The surface covered by this antibody Fv belonged to a DUF6193 family natural product biosynthesis protein from Streptomycetaceae. It was assembled from loops, strands and parts of helices, and it mixed aromatic and aliphatic side chains with serines and charged groups.

Target sequence: MTIDGMDGERDREWRAALGAWRPPHKAGDWASPAMWRLLQLAVDEPVLRALFPWTSMNELHVSTTGDFRDYRSESFPAISASASGFVVMAHPWGLEHVVLETSDPVAALACMVRLMEDRLPAP

Starting Fv: VH: EVQLVESGAEVKKPGASVKVSCKASGYTFTRYPITWVRQAPGQGLEWMGWIIIYDGVTNYAQRLQGRVTMTTDTSTSTAYMELRSLRSDDTAVYYCARIAKDDGVPPAKYFDPWGQGTLVTVSS VL: DIQMTQSPSSLSASVGDRVTITCRASQSISPFLNWYQQKPGKAPKLLISAATSLQSGVPSRFSGSGSGTDFTLTISSLQPDDFATYYCQQTLGRDFTFGQGTKLEIK

In silico complex, binder last:
Amino acid sequence: MTIDGMDGERDREWRAALGAWRPPHKAGDWASPAMWRLLQLAVDEPVLRALFPWTSMNELHVSTTGDFRDYRSESFPAISASASGFVVMAHPWGLEHVVLETSDPVAALACMVRLMEDRLPAP
Amino acid sequence: EVQLVESGAEVKKPGASVKVSCKASGYTFTRYPITWVRQAPGQGLEWMGWIIIYDGVTNYAQRLQGRVTMTTDTSTSTAYMELRSLRSDDTAVYYCARIAKDDGVPPAKYFDPWGQGTLVTVSS
Amino acid sequence: DIQMTQSPSSLSASVGDRVTITCRASQSISPFLNWYQQKPGKAPKLLISAATSLQSGVPSRFSGSGSGTDFTLTISSLQPDDFATYYCQQTLGRDFTFGQGTKLEIK
């Protein structure tokens, strides 16, 4: 982080996440179109944009840091995306923590942001 | 207690197909993805793909795209991997594994448990 | 498409030696790297998750370190049970890929 600093690293991570899911998508790839729609909205959401995105399988996650040495037990919510819609999980590790299932990515992101606001450090 | 048990060894000719089964027990089958990994004799591990049991979403390694299909039968808690148009270099032990994740510090994924492996031999 | 390169591909060592095995990713993957141990005829066994988290039941002589693209597995005092092949694995993104393996042999 010598040239761009922390803000530059976040920008690079958002660009990387978008690039990883950018069309064209293969036939029968149920997750990629939904993830692409979700990421295009998420990158413009101020609360999420201030965090570091990462994806795993068909899940969108965020973190306060890009460096694992600073990772904490944040238990941030995550969103699973597929052709079936969006599933908001209150914690990143299990379907037993589902708080919303919706076909609307805007509603999914709003739910995620609401859960995040209780868990972010005070300014 | 959490177990994945695979079907028995197979011998196939080039051009045939093989379908390996992986029966899960000791956990809620639909809560965790299943992945497949193969290992040719004397070689390393090659990740083949994963399947999300809950909604059937799959992702396959690029080298295998078009030849592999992963499916599940939730009524029997069984995952399947089918590899078509077999070649001699498809000879390998085929492992299934559950994709688990920790509940704490980073929510990173890992493979645990693994099946015992299924030897598939492709020879003329 | 994230490629994983392990070094060395094989290593001879004696009981009691300190051993290091390295893994390099083609892009930053912190902290999404696992280490597995595999003995002949057996399925791989998870040793370390998230680069540094030692799994339950794994001896404390095993440790993981590293960040960004460069990761290390260390065995602080090699025991007879540790002769095996070791694999790193990345779990960032869509594809979960393995390094090619490091075979650790008795000298």
């Amino acid at each position: 982080m010598t040239i761009d600093g922390m803000d530059g690293e976040r920008d690079r991570e958002w660009r990387a996440a978008l690039g990883a899911w950018r069309p064209p998508h293969k036939a029968g790839d149920w997750a990629s179109p939904a993830m692409w729609r979700l990421l295009q909205l998420a990158v413009d959401e101020p609360v999420l944009r201030a965090l570091f995105p990462w994806t795993s399988m068909n899940e969108l996650h965020v973190s306060t840091t890009g460096d694992f040495r600073d990772y904490r037990s944040e238990s941030f919510p995550a969103i699973s995306a597929s052709a079936s819609g969006f599933v908001v999980m209150a914690h990143p590790w299990g379907l037993e923590h589902v708080v919303l299932e919706t076909s609307d990515p805007v509603a999914a992101l709003a739910c995620m942001v609401r859960l995040m606001e209780d868990r972010l450090p005070a300014p | 207690e959490v177990q994945l048990v695979e079907s028995g060894a197979e011998v196939k000719k080039p051009g045939a197909s093989v379908k390996v089964s992986c029966k899960a027990s000791g956990y809620t089958f639909t809560r965790y993805p299943i992945t497949w990994v193969r290992q040719a004799p004397g070689q390393g591990l090659e990740w083949m793909g994963w399947i999300i049991i809950y909604d059937g979403v799959t992702n396959y390694a690029q080298r295998l795209q078009g030849r592999v299909t992963m499916t599940t039968d939730t009524s029997t808690s069984t995952a399947y991997m089918e590899l078509r148009s077999l070649r001699s270099d498809d000879t390998a032990v085929y492992y299934c594994a559950r994709i688990a994740k920790d509940d704490g510090v980073p929510p990173a994924k890992y493979f645990d448990p693994w099946g015992q492996g299924t030897l598939v031999t492709v020879s003329s | 498409d994230i490629q994983m390169t392990q070094s060395p591909s094989s290593l001879s060592a004696s009981v009691g030696d300190r051993v290091t095995i390295t893994c390099r990713a083609s892009q930053s993957i912190s902290p999404f790297l696992n280490w597995y141990q595999q003995k002949p005829g057996k399925a791989p066994k998870l040793l370390i998750s998230a680069a540094t988290s030692l799994q339950s039941g794994v001896p404390s002589r095993f440790s993981g370190s590293g960040s960004g693209t460069d990761f290390t597995l260390t065995i602080s005092s090699l025991q007879p049970d540790d002769f095996a092949t070791y694999y790193c694995q990345q779990t960032l993104g869509r594809d979960f890929t393995f390094g090619q393996g490091t075979k650790l042999e008795i000298k």

Every structure described here was modeled, and every binding outcome was predicted from those models rather than measured. Numbering is sequential along each chain. Binder residues are marked VH or VL, and unmarked residues belong to the target. The parent sequence means the best design at the time.

The first design combined VH P33L and VH W50M, replacing two residues that both rested against Met57 in a target loop. The mutations made predicted binding weaker. No reliable placement of the Fv emerged, so there were no new contacts to interpret. The two rings may have formed a seat for the methionine that flexible side chains could not reproduce. The starting sequence remained the parent.

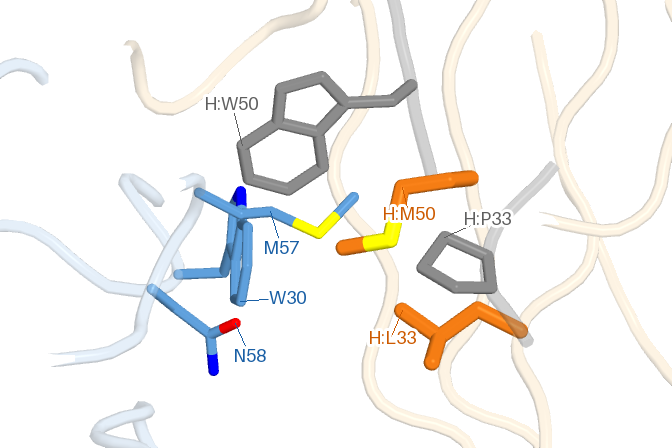
VH P33L and W50M are shown near Trp30, Met57 and Asn58, with old side chains in gray, new ones in orange and target residues in blue. These views use one predicted model apiece and draw its polar contacts as dashes; some don't hold up in repeat predictions, and the text doesn't count them.

VH K101Y and VH G104D both lay in CDR-H3. The lysine had formed a salt bridge with Glu59, hydrogen-bonded to the Pro92 backbone and lain against Pro92 and Trp93, while the glycine only grazed Trp93. The variant's computed affinity increased, and it became the parent sequence. VH Tyr101 lay against Trp93 and Gly94, and VH Asp104 stayed peripheral. A ring may have suited this loop well enough to offset the lost salt bridge, although neither mutation was tested alone.

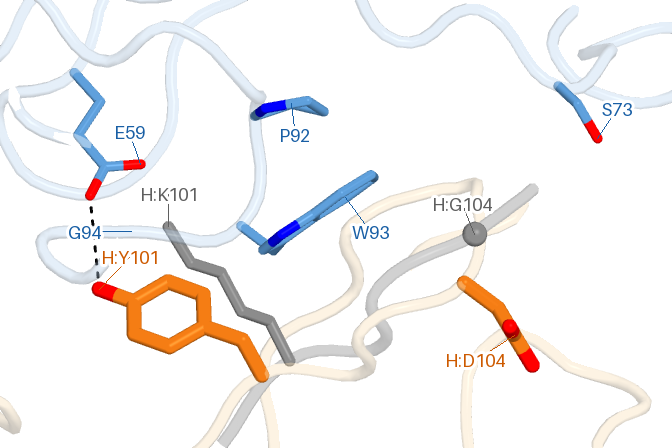
VH K101Y and G104D appear with Glu59, Pro92, Trp93 and Gly94.

The next design joined VH D55G, VH I99L and VL S30R. The isoleucine had contacted Met57, whereas the aspartate merely brushed Ser82 and the serine Phe68. Predicted binding went down, and the parent was kept. VL Arg30 paired with Glu13 and VH Leu99 still met Met57, but VH Gly55 made no lasting contact. The Fv also shifted, separating VH Pro106 from Tyr71. The added salt bridge apparently did not repay these disturbances.

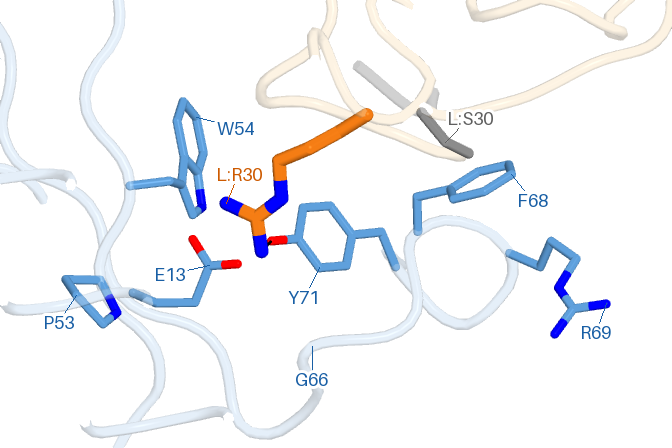
VL S30R is shown with Glu13, Phe68 and Arg69.

In CDR-H3, VH Y101M replaced the ring beside Trp93 and Gly94, and VH D103F removed a negative charge close to Glu96. Relative to the parent sequence, the pair did essentially nothing to modeled binding and was not retained. Both new side chains reached Trp93, the methionine also met Pro92, and VH Pro106 moved from Tyr71 to Phe68. This looked like an even exchange of nonpolar contacts, with no net benefit from relieving the charge repulsion.

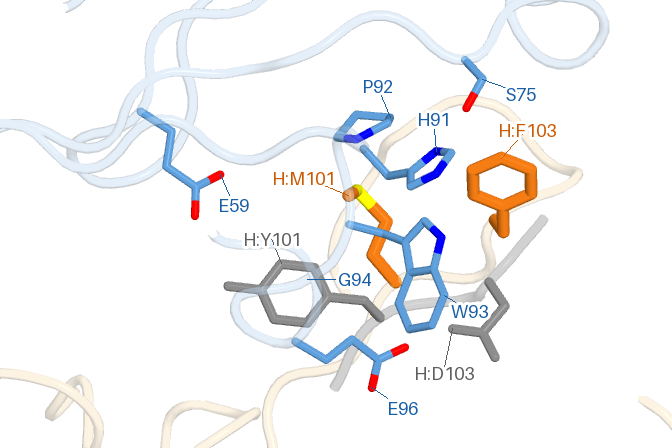
VH Y101M and D103F are drawn beside Pro92, Trp93 and Glu96.

VL P31R changed a CDR-L1 proline resting on Phe68, and VL L92S a CDR-L3 leucine at the fringe of Trp54, Thr55 and Ser56. Together they made computed binding weaker and were dropped. The arginine still met Phe68 and the serine remained marginal, but the Fv moved, gaining some packing while losing the hydrogen bond from VH Tyr54 to Glu101. The rigid proline may have helped set the binder's orientation.

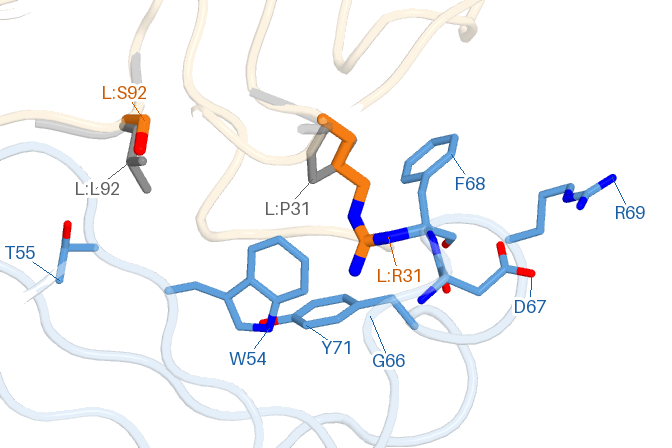
VL P31R and L92S appear near Trp54, Thr55 and Phe68, with the old binder superimposed on the new pose.

Another design combined VH Y32P, at a CDR-H1 position without persistent target contact, with VH Y101F and VH D103F, where the tyrosine touched Trp93 and Gly94 and the aspartate lay near Glu96. Its predicted affinity decreased, leaving the parent in place. VH Phe101 met Pro92 and Trp93, while VH Phe103 touched Glu74 and made a backbone hydrogen bond to Ser73. These contacts did not explain the decline. Since VH D103F had been tolerated earlier, distortion of CDR-H1 by proline or loss of the VH Tyr101 hydroxyl was a plausible cause.

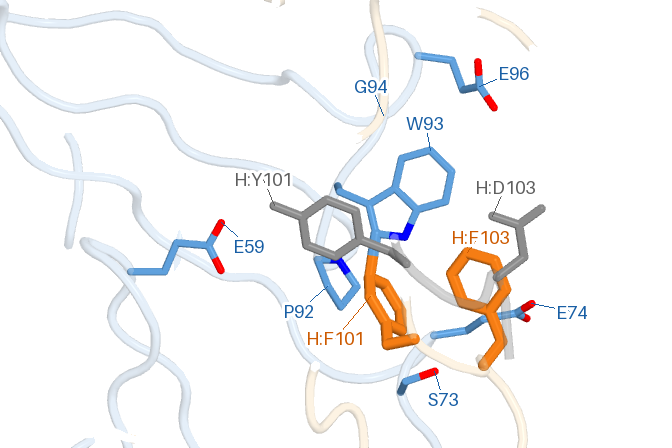
VH Y101F and D103F are shown with Ser73, Glu74, Pro92 and Trp93.

VL S30Y and VL L92M altered two peripheral residues, the serine skimming Phe68 and the leucine the stretch from Trp54 to Ser56. Modeled binding went up, and both mutations entered the parent sequence. VL Tyr30 lay against Arg69, whereas VL Met92 scarcely reached Thr55. Backbone hydrogen bonds from VL Thr91 to Ser56 and from VL Gly93 to Met57 disappeared. Aromatic rings often associate favorably with arginine, which may have outweighed those losses.

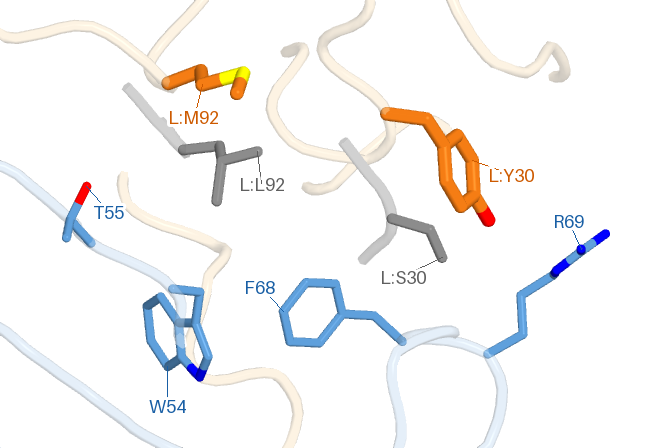
VL S30Y and L92M appear with Trp54, Thr55, Phe68 and Arg69.

VH I52R and VH I99V changed two isoleucines touching Met57. With them came VL R94E, at an arginine that contacted Trp21, paired with Asp29 and hydrogen-bonded to Ser32 and Asn58. The combination improved predicted binding over the parent and was carried forward. In a shifted pose, VH Arg52 formed a salt bridge with Glu59 and hydrogen bonds to the backbones of Met57, Asn58 and Ala81. VH Val99 kept the Met57 contact, and VL Glu94 stayed on Trp21 while bonding to the Met57 and Asn58 backbones. The gain probably reflected better use of the polar groups around the methionine.

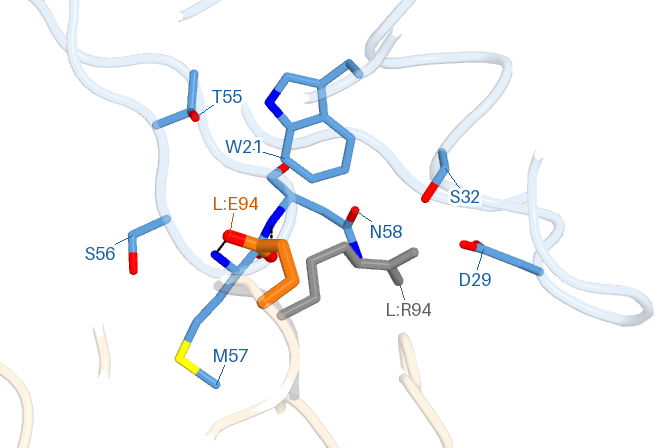
VL R94E is drawn among Trp21, Asp29, Ser32, Met57 and Asn58.

VH T58V replaced a threonine that grazed Trp30, and VL D95T an aspartate paired with Lys26. These mutations made expected binding far weaker and were discarded. Neither new residue held on to the target. Hydrogen bonds from the VH Tyr60 backbone to Lys26 and from VH Tyr101 to Trp93 also vanished. Losing two links to Lys26 offered the likeliest explanation.

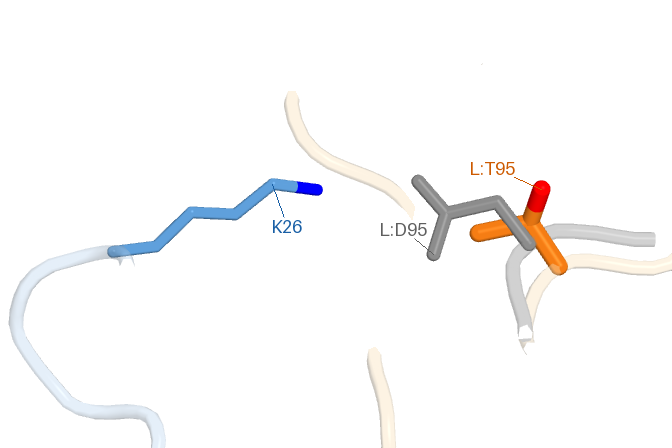
VL D95T is shown beside Lys26.

The following design combined VH R52K, at the arginine engaging Glu59 and the nearby backbone, with VH D104F, on the margin of Phe68 and Arg69, and VL E94T, at the glutamate touching Trp21, Met57 and Asn58. Its computed affinity decreased, and the parent stood. VH Lys52 kept the salt bridge and bonded to Asn58 and Ser80, but neither it nor VL Thr94 retained the hydrogen bonds to the target backbone. VH Phe104 made only glancing contacts. Conserving charge may not have replaced arginine's broader array of donors.

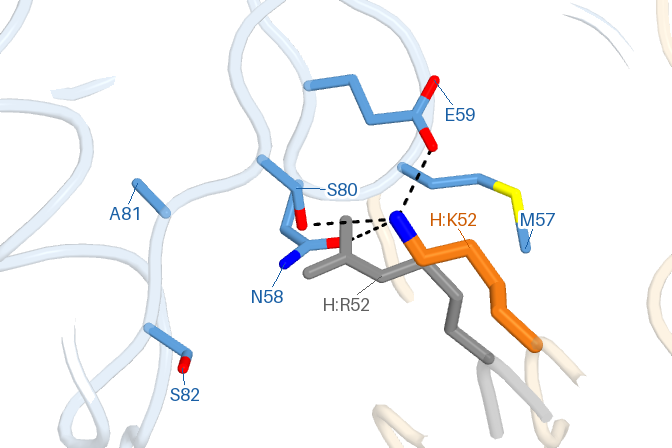
VH R52K appears with Met57, Asn58, Glu59 and Ser80.

VH R31Y, VL P31W and VL E94L replaced residues that touched, respectively, Trp93, Phe68, and Trp21 together with the Met57 and Asn58 backbones. Predicted binding went down sharply, and none was kept. VH Tyr31 met Glu96, VL Trp31 spread across Trp54, Phe68 and Tyr71, and VL Leu94 contacted Trp21, Ala31, Met57 and Asn58. However, the Fv shifted, VH Pro33 left Met57, and VH Arg52 lost its bonds to the Met57 and Asn58 backbones. The added nonpolar bulk seemed to come at the expense of the central fit.

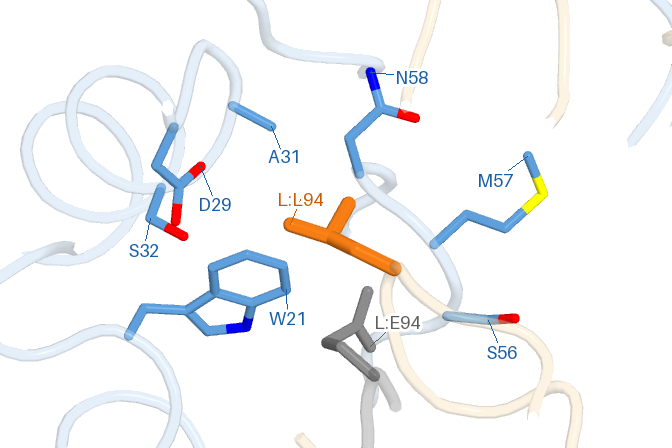
VL E94L is shown among Trp21, Ala31, Met57 and Asn58.

VH D55F changed a CDR-H2 aspartate that hardly reached Ser80, Ala81 and Ser82, while VH K109V removed a CDR-H3 lysine hydrogen-bonded to Ser56. Their effect was to improve modeled binding, and this design became the parent sequence. VH Phe55 settled against Ser80, Val87 and Leu95, and VH Val109 against Trp93. VH Arg52 exchanged bonds to the target backbone for hydrogen bonds to Asn58 and Ser80. Both mutations plausibly covered nonpolar surface that the charged residues had left unused.

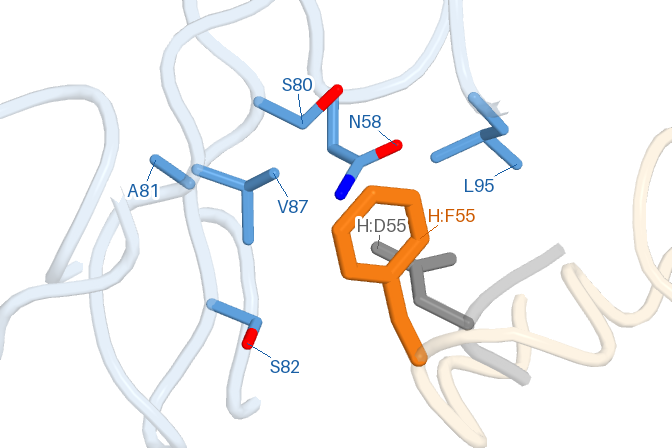
VH D55F is drawn with Ser80, Val87 and Leu95.

VH F55H and VL P31Y then altered the ring on Ser80, Val87 and Leu95 and the proline on Phe68. They made predicted binding much weaker, and the parent was retained. The complex could not be modeled with confidence, so the cause remained uncertain. Histidine may have been too polar for its patch, or tyrosine too large for the proline's place.

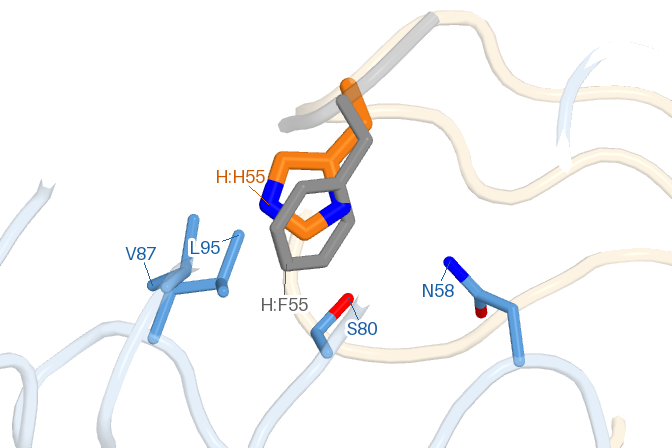
VH F55H appears near Ser80, Val87 and Leu95.

VH R31I replaced an arginine lying against Glu96, and VH V57Y a valine resting on Trp30. The variant's computed affinity decreased greatly, and it was set aside. VH Ile31 touched Leu95 and Glu96, and VH Tyr57 reached Trp30, Ala31 and Asn58. The contacts alone did not account for the fall, though removing a positive charge near Glu96 or crowding Trp30 could have contributed.

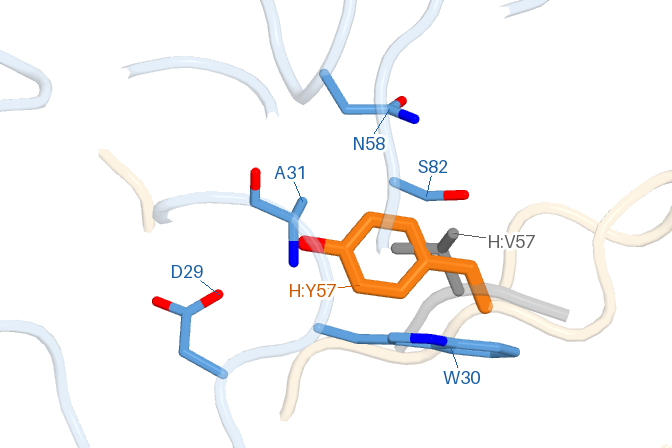
VH V57Y is shown with Trp30, Ala31 and Asn58.

The best design overall carried VH I52R, D55F, I99V, K101Y, G104D and K109V, together with VL S30Y, L92M and R94E. It was predicted to bind far better than the starting Fv, with a confidently modeled interface.

Final Fv: VH: EVQLVESGAEVKKPGASVKVSCKASGYTFTRYPITWVRQAPGQGLEWMGWIRIYFGVTNYAQRLQGRVTMTTDTSTSTAYMELRSLRSDDTAVYYCARVAYDDDVPPAVYFDPWGQGTLVTVSS VL: DIQMTQSPSSLSASVGDRVTITCRASQSIYPFLNWYQQKPGKAPKLLISAATSLQSGVPSRFSGSGSGTDFTLTISSLQPDDFATYYCQQTMGEDFTFGQGTKLEIK

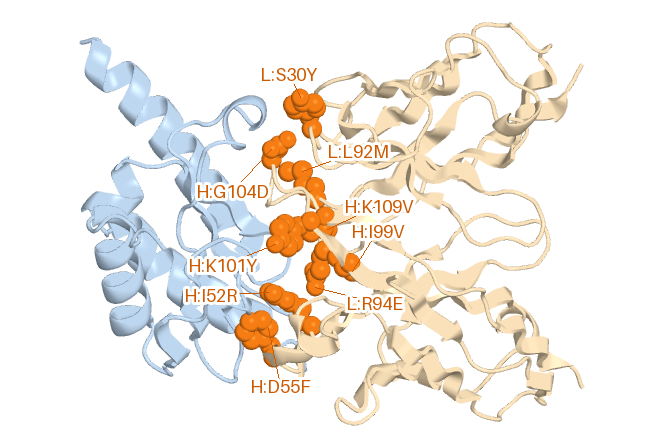
The final complex is shown with the target in pale blue, the binder in pale orange and side chains that differ from the start as orange spheres.

The predictions favored a nonpolar enclosure for Met57, supplied by VH Pro33, VH Trp50, VH Val99 and VL Phe96, with VH Arg52 engaging Glu59 and its polar neighbors. They also favored VH Tyr54 and VH Phe55 over Leu95, uncharged VH Tyr101 and VH Val109 against Trp93, and compact residues elsewhere: VH Val57 on Trp30, VH Pro106 and VH Pro107 on Tyr71, and VL Pro31 on Phe68. Lys26 appeared to need an acidic partner in CDR-L3, a role filled by VL Asp95 earlier and VL Glu94 in the final model.

Because mutations came in groups, these assignments remained inferences. The designs that the predictions disfavored included those that removed the rings around Met57, gave up the links to Lys26, put glycine or histidine at VH position 55, enlarged VH Val57 or replaced VL Pro31. Extra contacts were no assurance of stronger predicted binding, particularly when they displaced existing hydrogen bonds.